Antibody replacements against a Bdellovibrionales PilZ domain-containing protein

A loop glutamate, reached by both antibody chains, marks the binding site on this PilZ domain-containing protein from Bdellovibrionales. Every structure and outcome here is a computed prediction, with nothing measured at the bench.

Target sequence: MNKANSAFEDKGYFRRQYPRRAMKRKIGILCDGTYFVCESGEIGEGGMSIVTDYVLTEGHEVVVSFQVPGGDFVFLRGVVRSTQKKEGDHKVTHGLSFNQIAFSTKRQIRAFVSARTQSELN

Starting antibody Fv: VH: QVQLVQSGAEVKKPGASVKVSCKAFGYTFTSSVIHWVRQAPGQGLEWVGWINPSTGATNYAQKFQGRVTMTRDTSISTAYMELSRLRSDDTAVYYCARVVSRHPSYDIWGQGTMVTVSS VL: DIQMTQSPSSVSASVGDRVTIACRASESVLKQLNWYQQRPGKAPQLLIYAASNLQSGVPSRFSGSGSGTDFTLTINSLQPEDFATYYCQQSLRSPWTFGGGTKLEIK

Predicted complex (target, then binder):
Amino acid sequence: MNKANSAFEDKGYFRRQYPRRAMKRKIGILCDGTYFVCESGEIGEGGMSIVTDYVLTEGHEVVVSFQVPGGDFVFLRGVVRSTQKKEGDHKVTHGLSFNQIAFSTKRQIRAFVSARTQSELN
Amino acid sequence: QVQLVQSGAEVKKPGASVKVSCKAFGYTFTSSVIHWVRQAPGQGLEWVGWINPSTGATNYAQKFQGRVTMTRDTSISTAYMELSRLRSDDTAVYYCARVVSRHPSYDIWGQGTMVTVSS
Amino acid sequence: DIQMTQSPSSVSASVGDRVTIACRASESVLKQLNWYQQRPGKAPQLLIYAASNLQSGVPSRFSGSGSGTDFTLTINSLQPEDFATYYCQQSLRSPWTFGGGTKLEIK
Repeated sequence: MNKANSAFEDKGYFRRQYPRRAMKRKIGILCDGTYFVCESGEIGEGGMSIVTDYVLTEGHEVVVSFQVPGGDFVFLRGVVRSTQKKEGDHKVTHGLSFNQIAFSTKRQIRAFVSARTQSELN
Repeated sequence: QVQLVQSGAEVKKPGASVKVSCKAFGYTFTSSVIHWVRQAPGQGLEWVGWINPSTGATNYAQKFQGRVTMTRDTSISTAYMELSRLRSDDTAVYYCARVVSRHPSYDIWGQGTMVTVSS
Repeated sequence: DIQMTQSPSSVSASVGDRVTIACRASESVLKQLNWYQQRPGKAPQLLIYAASNLQSGVPSRFSGSGSGTDFTLTINSLQPEDFATYYCQQSLRSPWTFGGGTKLEIK
């Protein structure tokens, strides 16, 4: 069976089951043995967006590494689900859906997202 | 040594199904997405879809939704594409191809599998 | 879907000639444009990725250029083995789409 988690459905069939919050900071990406730094966009328990100079392959798995605000430094596996570009922009935004997340990490992300009302007033 | 080896040619009648295999050699099968692309005789190339062998996740071209199923068996490093309710315009060579993870492209192709659909 | 238009559909040329093949995308694909060579009866082979990067083992007489919507494959000093069909392909966004192909024939 190829449906291990309903959060893996793509943009056409993908339904976000978890709220997201903006998290714009530098993060590490390990892709096929190559490491680079990019900026994140938003994050939730099911996935995140990243902003890259590189176009990554849809369906490919990467490892993201970053400090959860107010929490630990984490390593998460994510699958590239989407690619969006802006007119005239050199960068692309990829949507990632997380593979298996440790409960402690999921809790930390949830705590960050739940505090968004204070951050969102900016 | 990196290669994708596909199953042999198939002749099918309209309404039947076909299952094409694609076995990976010389690299870690689960490390790369596999795409399927077809080419009707004398025609250009048409994307069918992809499978991630690690997760089993798939994405199919809308034209093939409901008729194509892509699977894999990681124990034998093999991807499969099954196309059902065949009709004569499904006659084509079907290729599997490996995709590089950045600046995506098809760097390794299978040799192709001819599927002929005729009554 | 992103449509890829390739021209010309065929070219007759001689060994030693310079040939240019054009590919146009219906919307910007940034630099995510690939070129493949296909000999009769064979699978396609990658020549150029990300508009201008030569795949390992591809002779330097092949070059690619362009970004956005307009791309060009150039073959300098054609060799006998270059007579094949050439396809462009965008790989920015699913579904990945190919041009209609350019058949390069010996004059």

H: and L: mark the binder's heavy and light chains, and unprefixed residues belong to the target. Numbering is sequential along each chain. The baseline is the best design so far.

Trial 1. L:L92E replaces a CDR-L3 leucine that rests against V55 and K85. The binder with this replacement is predicted to underperform the baseline by a wide margin. No reliable pose emerges. Despite the nearby lysine, a carboxylate probably suits this spot poorly, since valine and the stem of lysine offer a nonpolar surface.

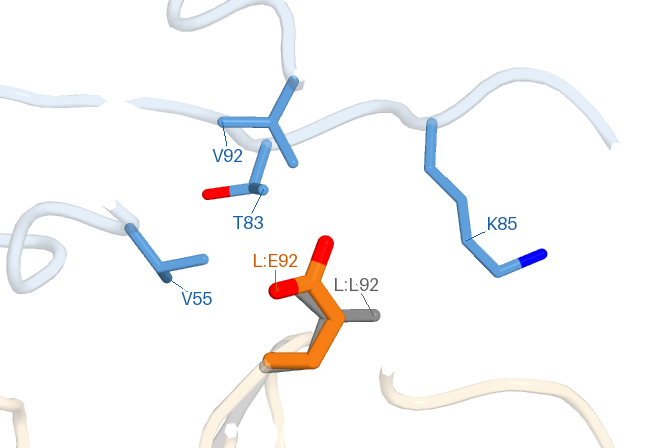
L:L92E is overlaid on the earlier pose near V55, T83, K85 and V92, with the old side chain gray, the new one orange and target residues blue. Here and below, any dashes link polar atoms that lie close in one sampled model; the text counts only contacts that most of the models share.

Trial 2. H:N52Y replaces a CDR-H2 asparagine hydrogen-bonded to the G59 backbone, and H:P104E replaces a CDR-H3 proline lying against V55 and T57. With both, the modelled complex seems far more loosely bound. The binder cannot be placed with confidence. A lost hydrogen bond, added bulk or a charge beside V55 could each be responsible.

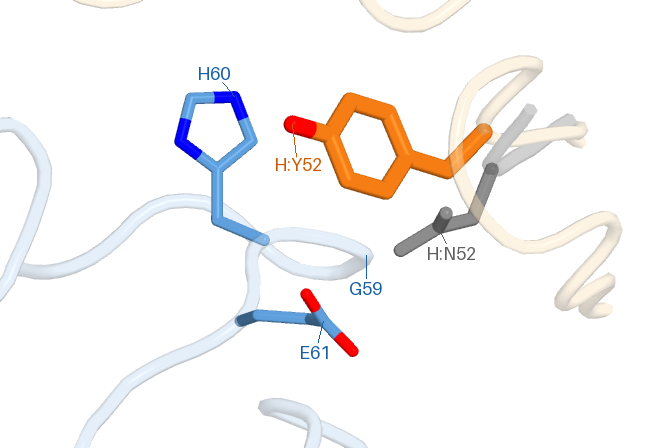
H:N52Y is shown with G59, H60 and E61.

Trial 3. L:Q32R replaces a CDR-L1 glutamine touching V55. It makes predicted binding much weaker. The pose is uncertain, but a longer, charged side chain plausibly fits badly against the valine.

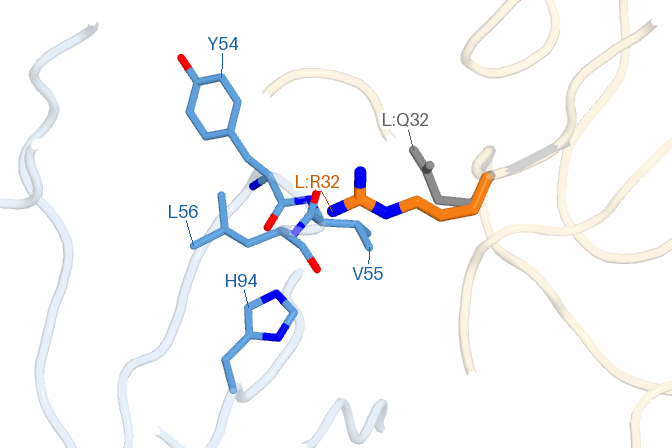
L:Q32R is overlaid on the earlier pose near Y54, V55, L56 and H94.

Trial 4. L:N53T changes a CDR-L2 residue with no stable target contact, while L:L92F enlarges the leucine on V55 and K85. The binder with this pair roughly matches the baseline in the prediction, and neither replacement is kept. L:T53 makes no lasting contact, while L:F92 keeps the leucine's partners and adds T83. The patch appears to have room for an aromatic ring.

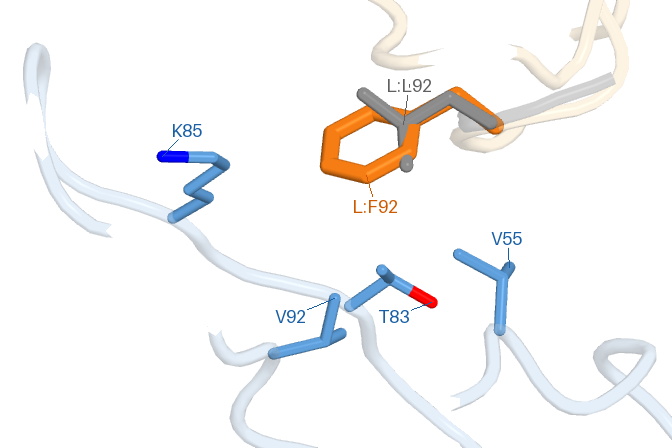
L:L92F is shown with V55, T83, K85 and V92.

Trial 5. H:W50N removes a CDR-H2 tryptophan covering E58 and G59, and H:V99N removes a CDR-H3 valine touching T57. With both, the modelled complex seems much more loosely bound. There is no dependable pose. Trading nonpolar packing for small amides is a likely cause, though this trial cannot divide the blame.

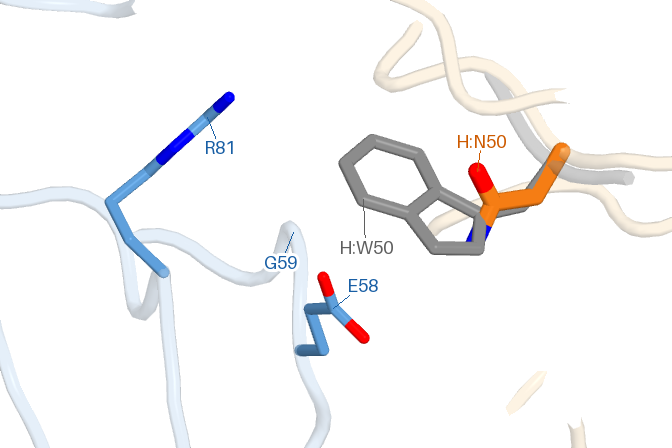
H:W50N is overlaid on the earlier pose near E58, G59 and R81.

Trial 6. H:V33M lengthens a CDR-H1 valine set against G59 and H60, and L:L92G strips away the side chain on V55 and K85. Together they make predicted binding far weaker. No convincing arrangement is found. Methionine may crowd the target, glycine may leave a gap, or both.

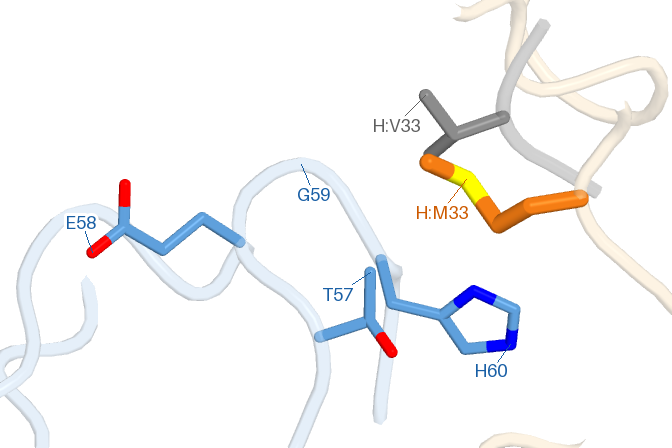
H:V33M is shown with T57, E58, G59 and H60.

Trial 7. H:G56N adds a side chain at a CDR-H2 position with no persistent target contact. The binder with it is predicted to perform about as well as the baseline, which remains the starting design. The asparagine finds no steady partner either, which probably explains the tolerance.

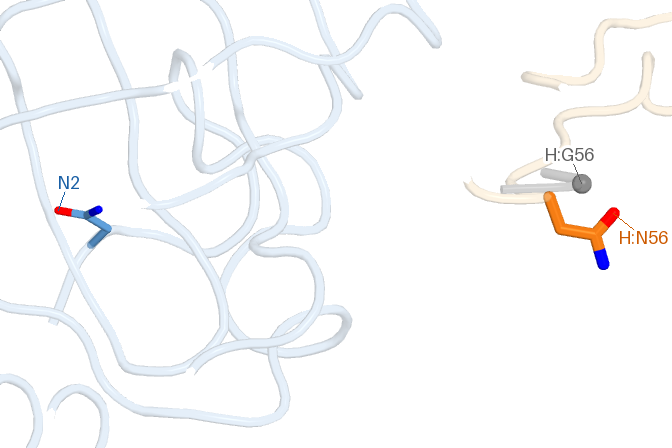
H:G56N is shown with N2.

Trial 8. L:L30G removes a CDR-L1 leucine leaning on K85, and L:L92F again replaces the leucine on V55 and K85. With both, the modelled complex seems more tightly bound, and this design becomes the baseline. L:G30 has no stable contact, while L:F92 reaches V55, T83, K85 and now V92. The pose shifts: H:A57 meets V79, the H:T58 backbone hydrogen-bonds to R81, and framework H:Y60 meets K11. In exchange, T57 loses its packing with H:V99 and backbone hydrogen bonds from H:V100 and H:S101. Since the pair in trial 4 is neutral, removing L:L30 may let the ring settle further into its patch, but neither replacement is tested alone.

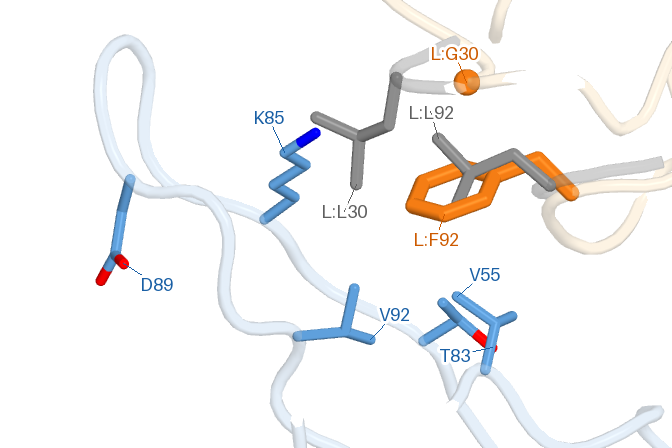
L:L92F and L:L30G are shown with V55, T83, K85, D89 and V92.

Trial 9. H:T55S and H:A57D replace CDR-H2 residues that both touch V79. They make predicted binding essentially no different and are not kept. H:S55 lets go of V79, and H:D57 forms a salt bridge with R81. The pose moves, bringing H:V33 and H:V99 onto T57 and giving H:N59 a hydrogen bond to E58, while the H:T58 bond to R81 and the H:Y60 contacts with K11 and G12 are lost. The gains and losses seem to cancel.

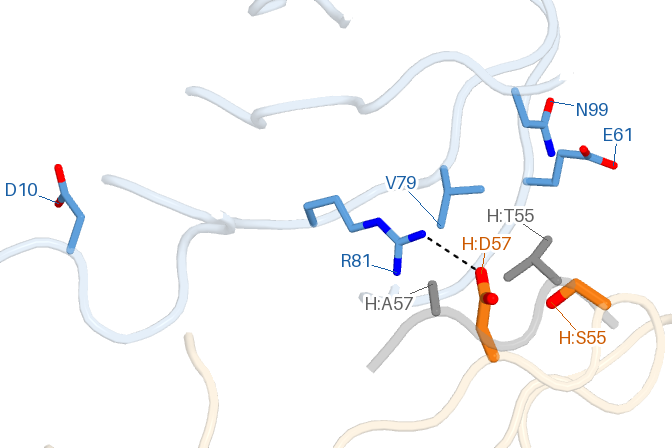
H:A57D and H:T55S are shown with D10, E61, V79, R81 and N99.

Trial 10. L:F92P replaces the ring lying across V55, T83, K85 and V92. The binder with proline is predicted to fall far short of the baseline. Its placement is unresolved. Proline probably covers too little of the patch and may also distort CDR-L3.

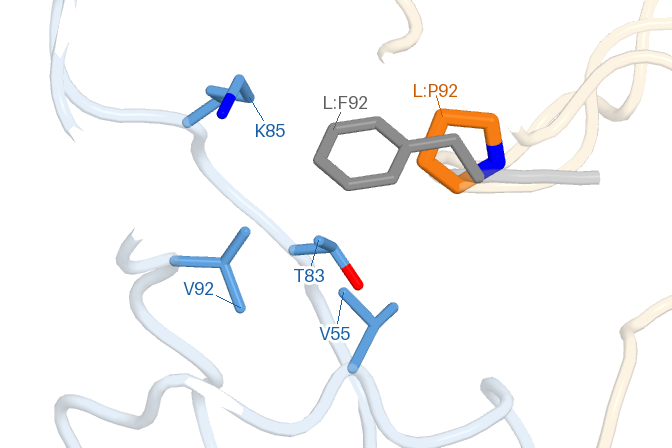
L:F92P is shown with V55, T83, K85 and V92.

Trial 11. L:W96Q replaces a CDR-L3 tryptophan resting on T57. With it, the modelled complex seems more loosely bound. The glutamine has no steady target contact. CDR-H3 regains its earlier packing and backbone bonds at T57, while H:Y60 leaves K11 and G12. The indole may both cover T57 and support the orientation that lets the framework reach the target.

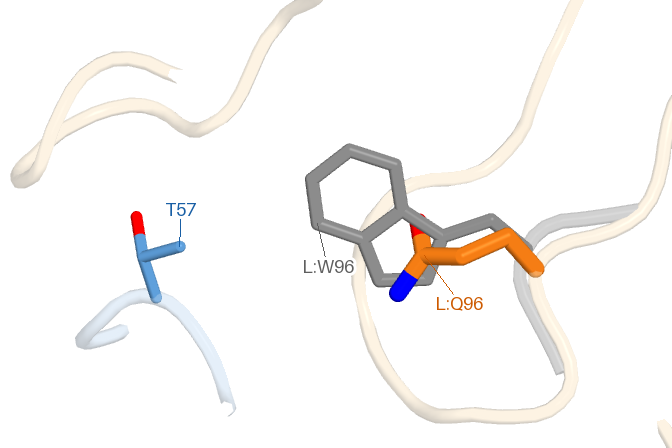
L:W96Q is shown with T57.

Trial 12. H:W50N, now alone, removes the tryptophan over E58 and G59. It makes predicted binding much weaker. No trustworthy pose remains. Glycine leaves the target backbone exposed, and a broad ring likely covers that surface in a way asparagine cannot.

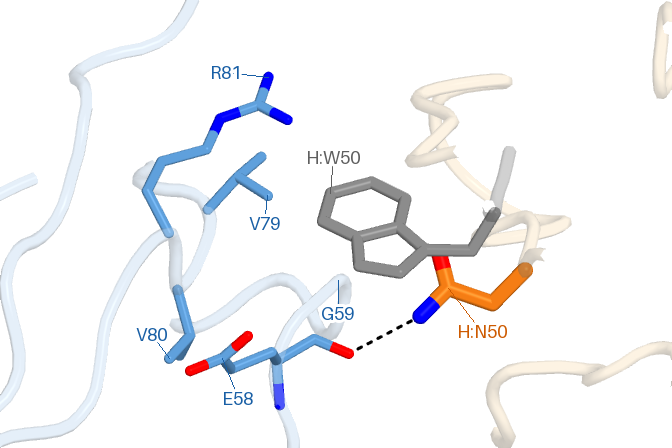
H:W50N is shown with E58, G59, V79, V80 and R81.

Trial 13. H:R102L replaces a CDR-H3 arginine that only grazes T34. The binder with leucine is predicted to underperform the baseline. H:L102 sits against T34 and Y54, and the pose shifts. H:V99 and H:V100 return to T57 and the H:V33 backbone bonds to H60, but H:A57, H:T58 and H:Y60 lose their contacts with V79, R81 and K11, respectively. Closer local packing may come at the expense of the wider interface.

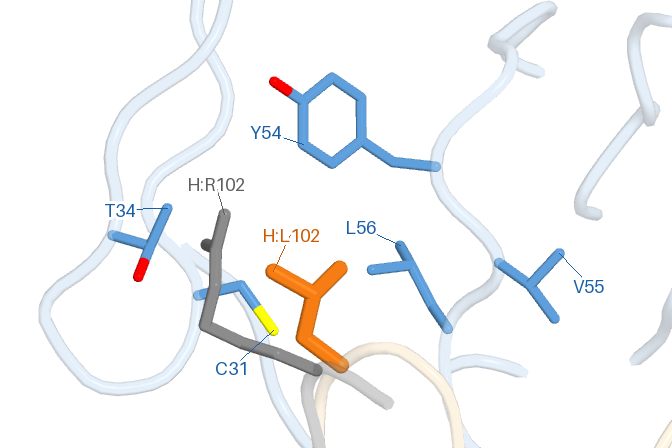
H:R102L is shown near C31, T34, Y54, V55 and L56, with the old binder overlaid on the new pose.

Trial 14. H:P104G replaces the CDR-H3 proline, which now rests on T57. With it, the modelled complex seems far more tightly bound, and this design becomes the baseline. H:G104 only brushes T57, while L:Q32 gains contact with V55. These small contact changes do not explain so large an effect. Glycine might relieve loop strain, without the bulk and charge of the glutamate in trial 2.

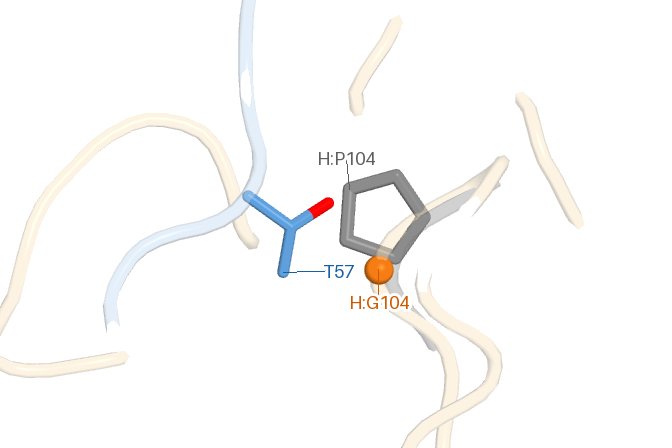
H:P104G is shown with T57.

Trial 15. H:N59D replaces a CDR-H2 asparagine in light contact with G12, Y13 and E58. L:S94V replaces a CDR-L3 serine that hydrogen-bonds to E58 through both backbone and side chain. The pair makes predicted binding far weaker. No reliable pose is obtained. Aspartate could repel E58, and valine lacks the hydroxyl that bonds to it, but the effects are not separated.

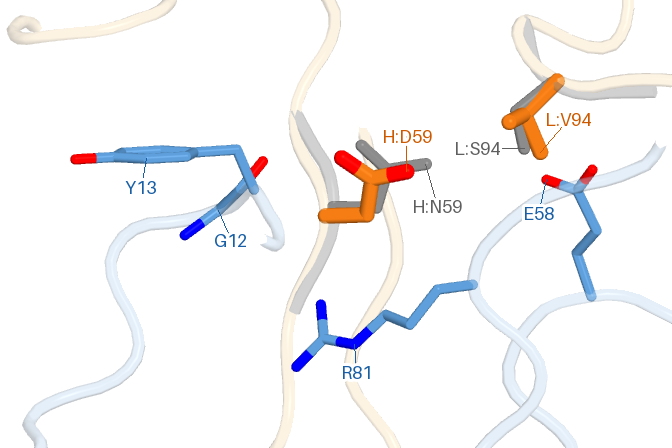
H:N59D and L:S94V are overlaid on the earlier pose near G12, Y13, E58 and R81.

The best design comes from trial 14. It carries L:L30G, L:L92F and H:P104G, has a confidently modelled interface, and is predicted to bind far better than the start.

Final sequence: VH: QVQLVQSGAEVKKPGASVKVSCKAFGYTFTSSVIHWVRQAPGQGLEWVGWINPSTGATNYAQKFQGRVTMTRDTSISTAYMELSRLRSDDTAVYYCARVVSRHGSYDIWGQGTMVTVSS VL: DIQMTQSPSSVSASVGDRVTIACRASESVGKQLNWYQQRPGKAPQLLIYAASNLQSGVPSRFSGSGSGTDFTLTINSLQPEDFATYYCQQSFRSPWTFGGGTKLEIK

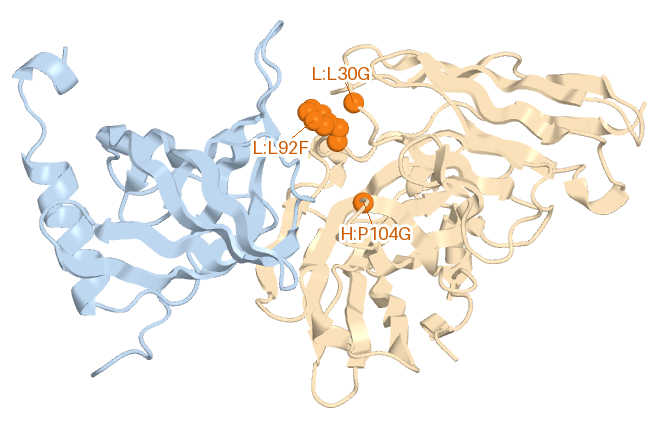
The final complex shows the target in pale blue and the binder in pale orange, with side chains that differ from the start as orange spheres.

At the centre of this site, the predictions favor aromatic cover and neutral hydrogen-bond donors. H:W50 lies over E58 and G59, L:W96 rests on T57, and single replacements support keeping each. L:S94 bonds to E58, H:N52 bonds to the G59 backbone, and compact H:V33 sits against G59, though these are tested only in pairs.

On the patch formed by V55, T83, K85 and V92, they favor a large hydrophobic side chain, best as L:F92 together with L:G30, and a neutral L:Q32 beside V55. In CDR-H3 they favor H:G104 over proline and H:R102 over leucine. The preferred pose also bonds H:S101 to D32, sets H:T55 and H:A57 on V79, and brings H:T58, H:Y60 and H:Q65 to the loop from D10 to Y13.

The predictions argue against charge beside V55, proline in place of L:F92, and shrinking either tryptophan. Less certainly, they disfavor an acid next to E58 or the loss of its hydroxyl partner. A new salt bridge or packing contact brings no expected gain here when the binder gives up other contacts as it forms.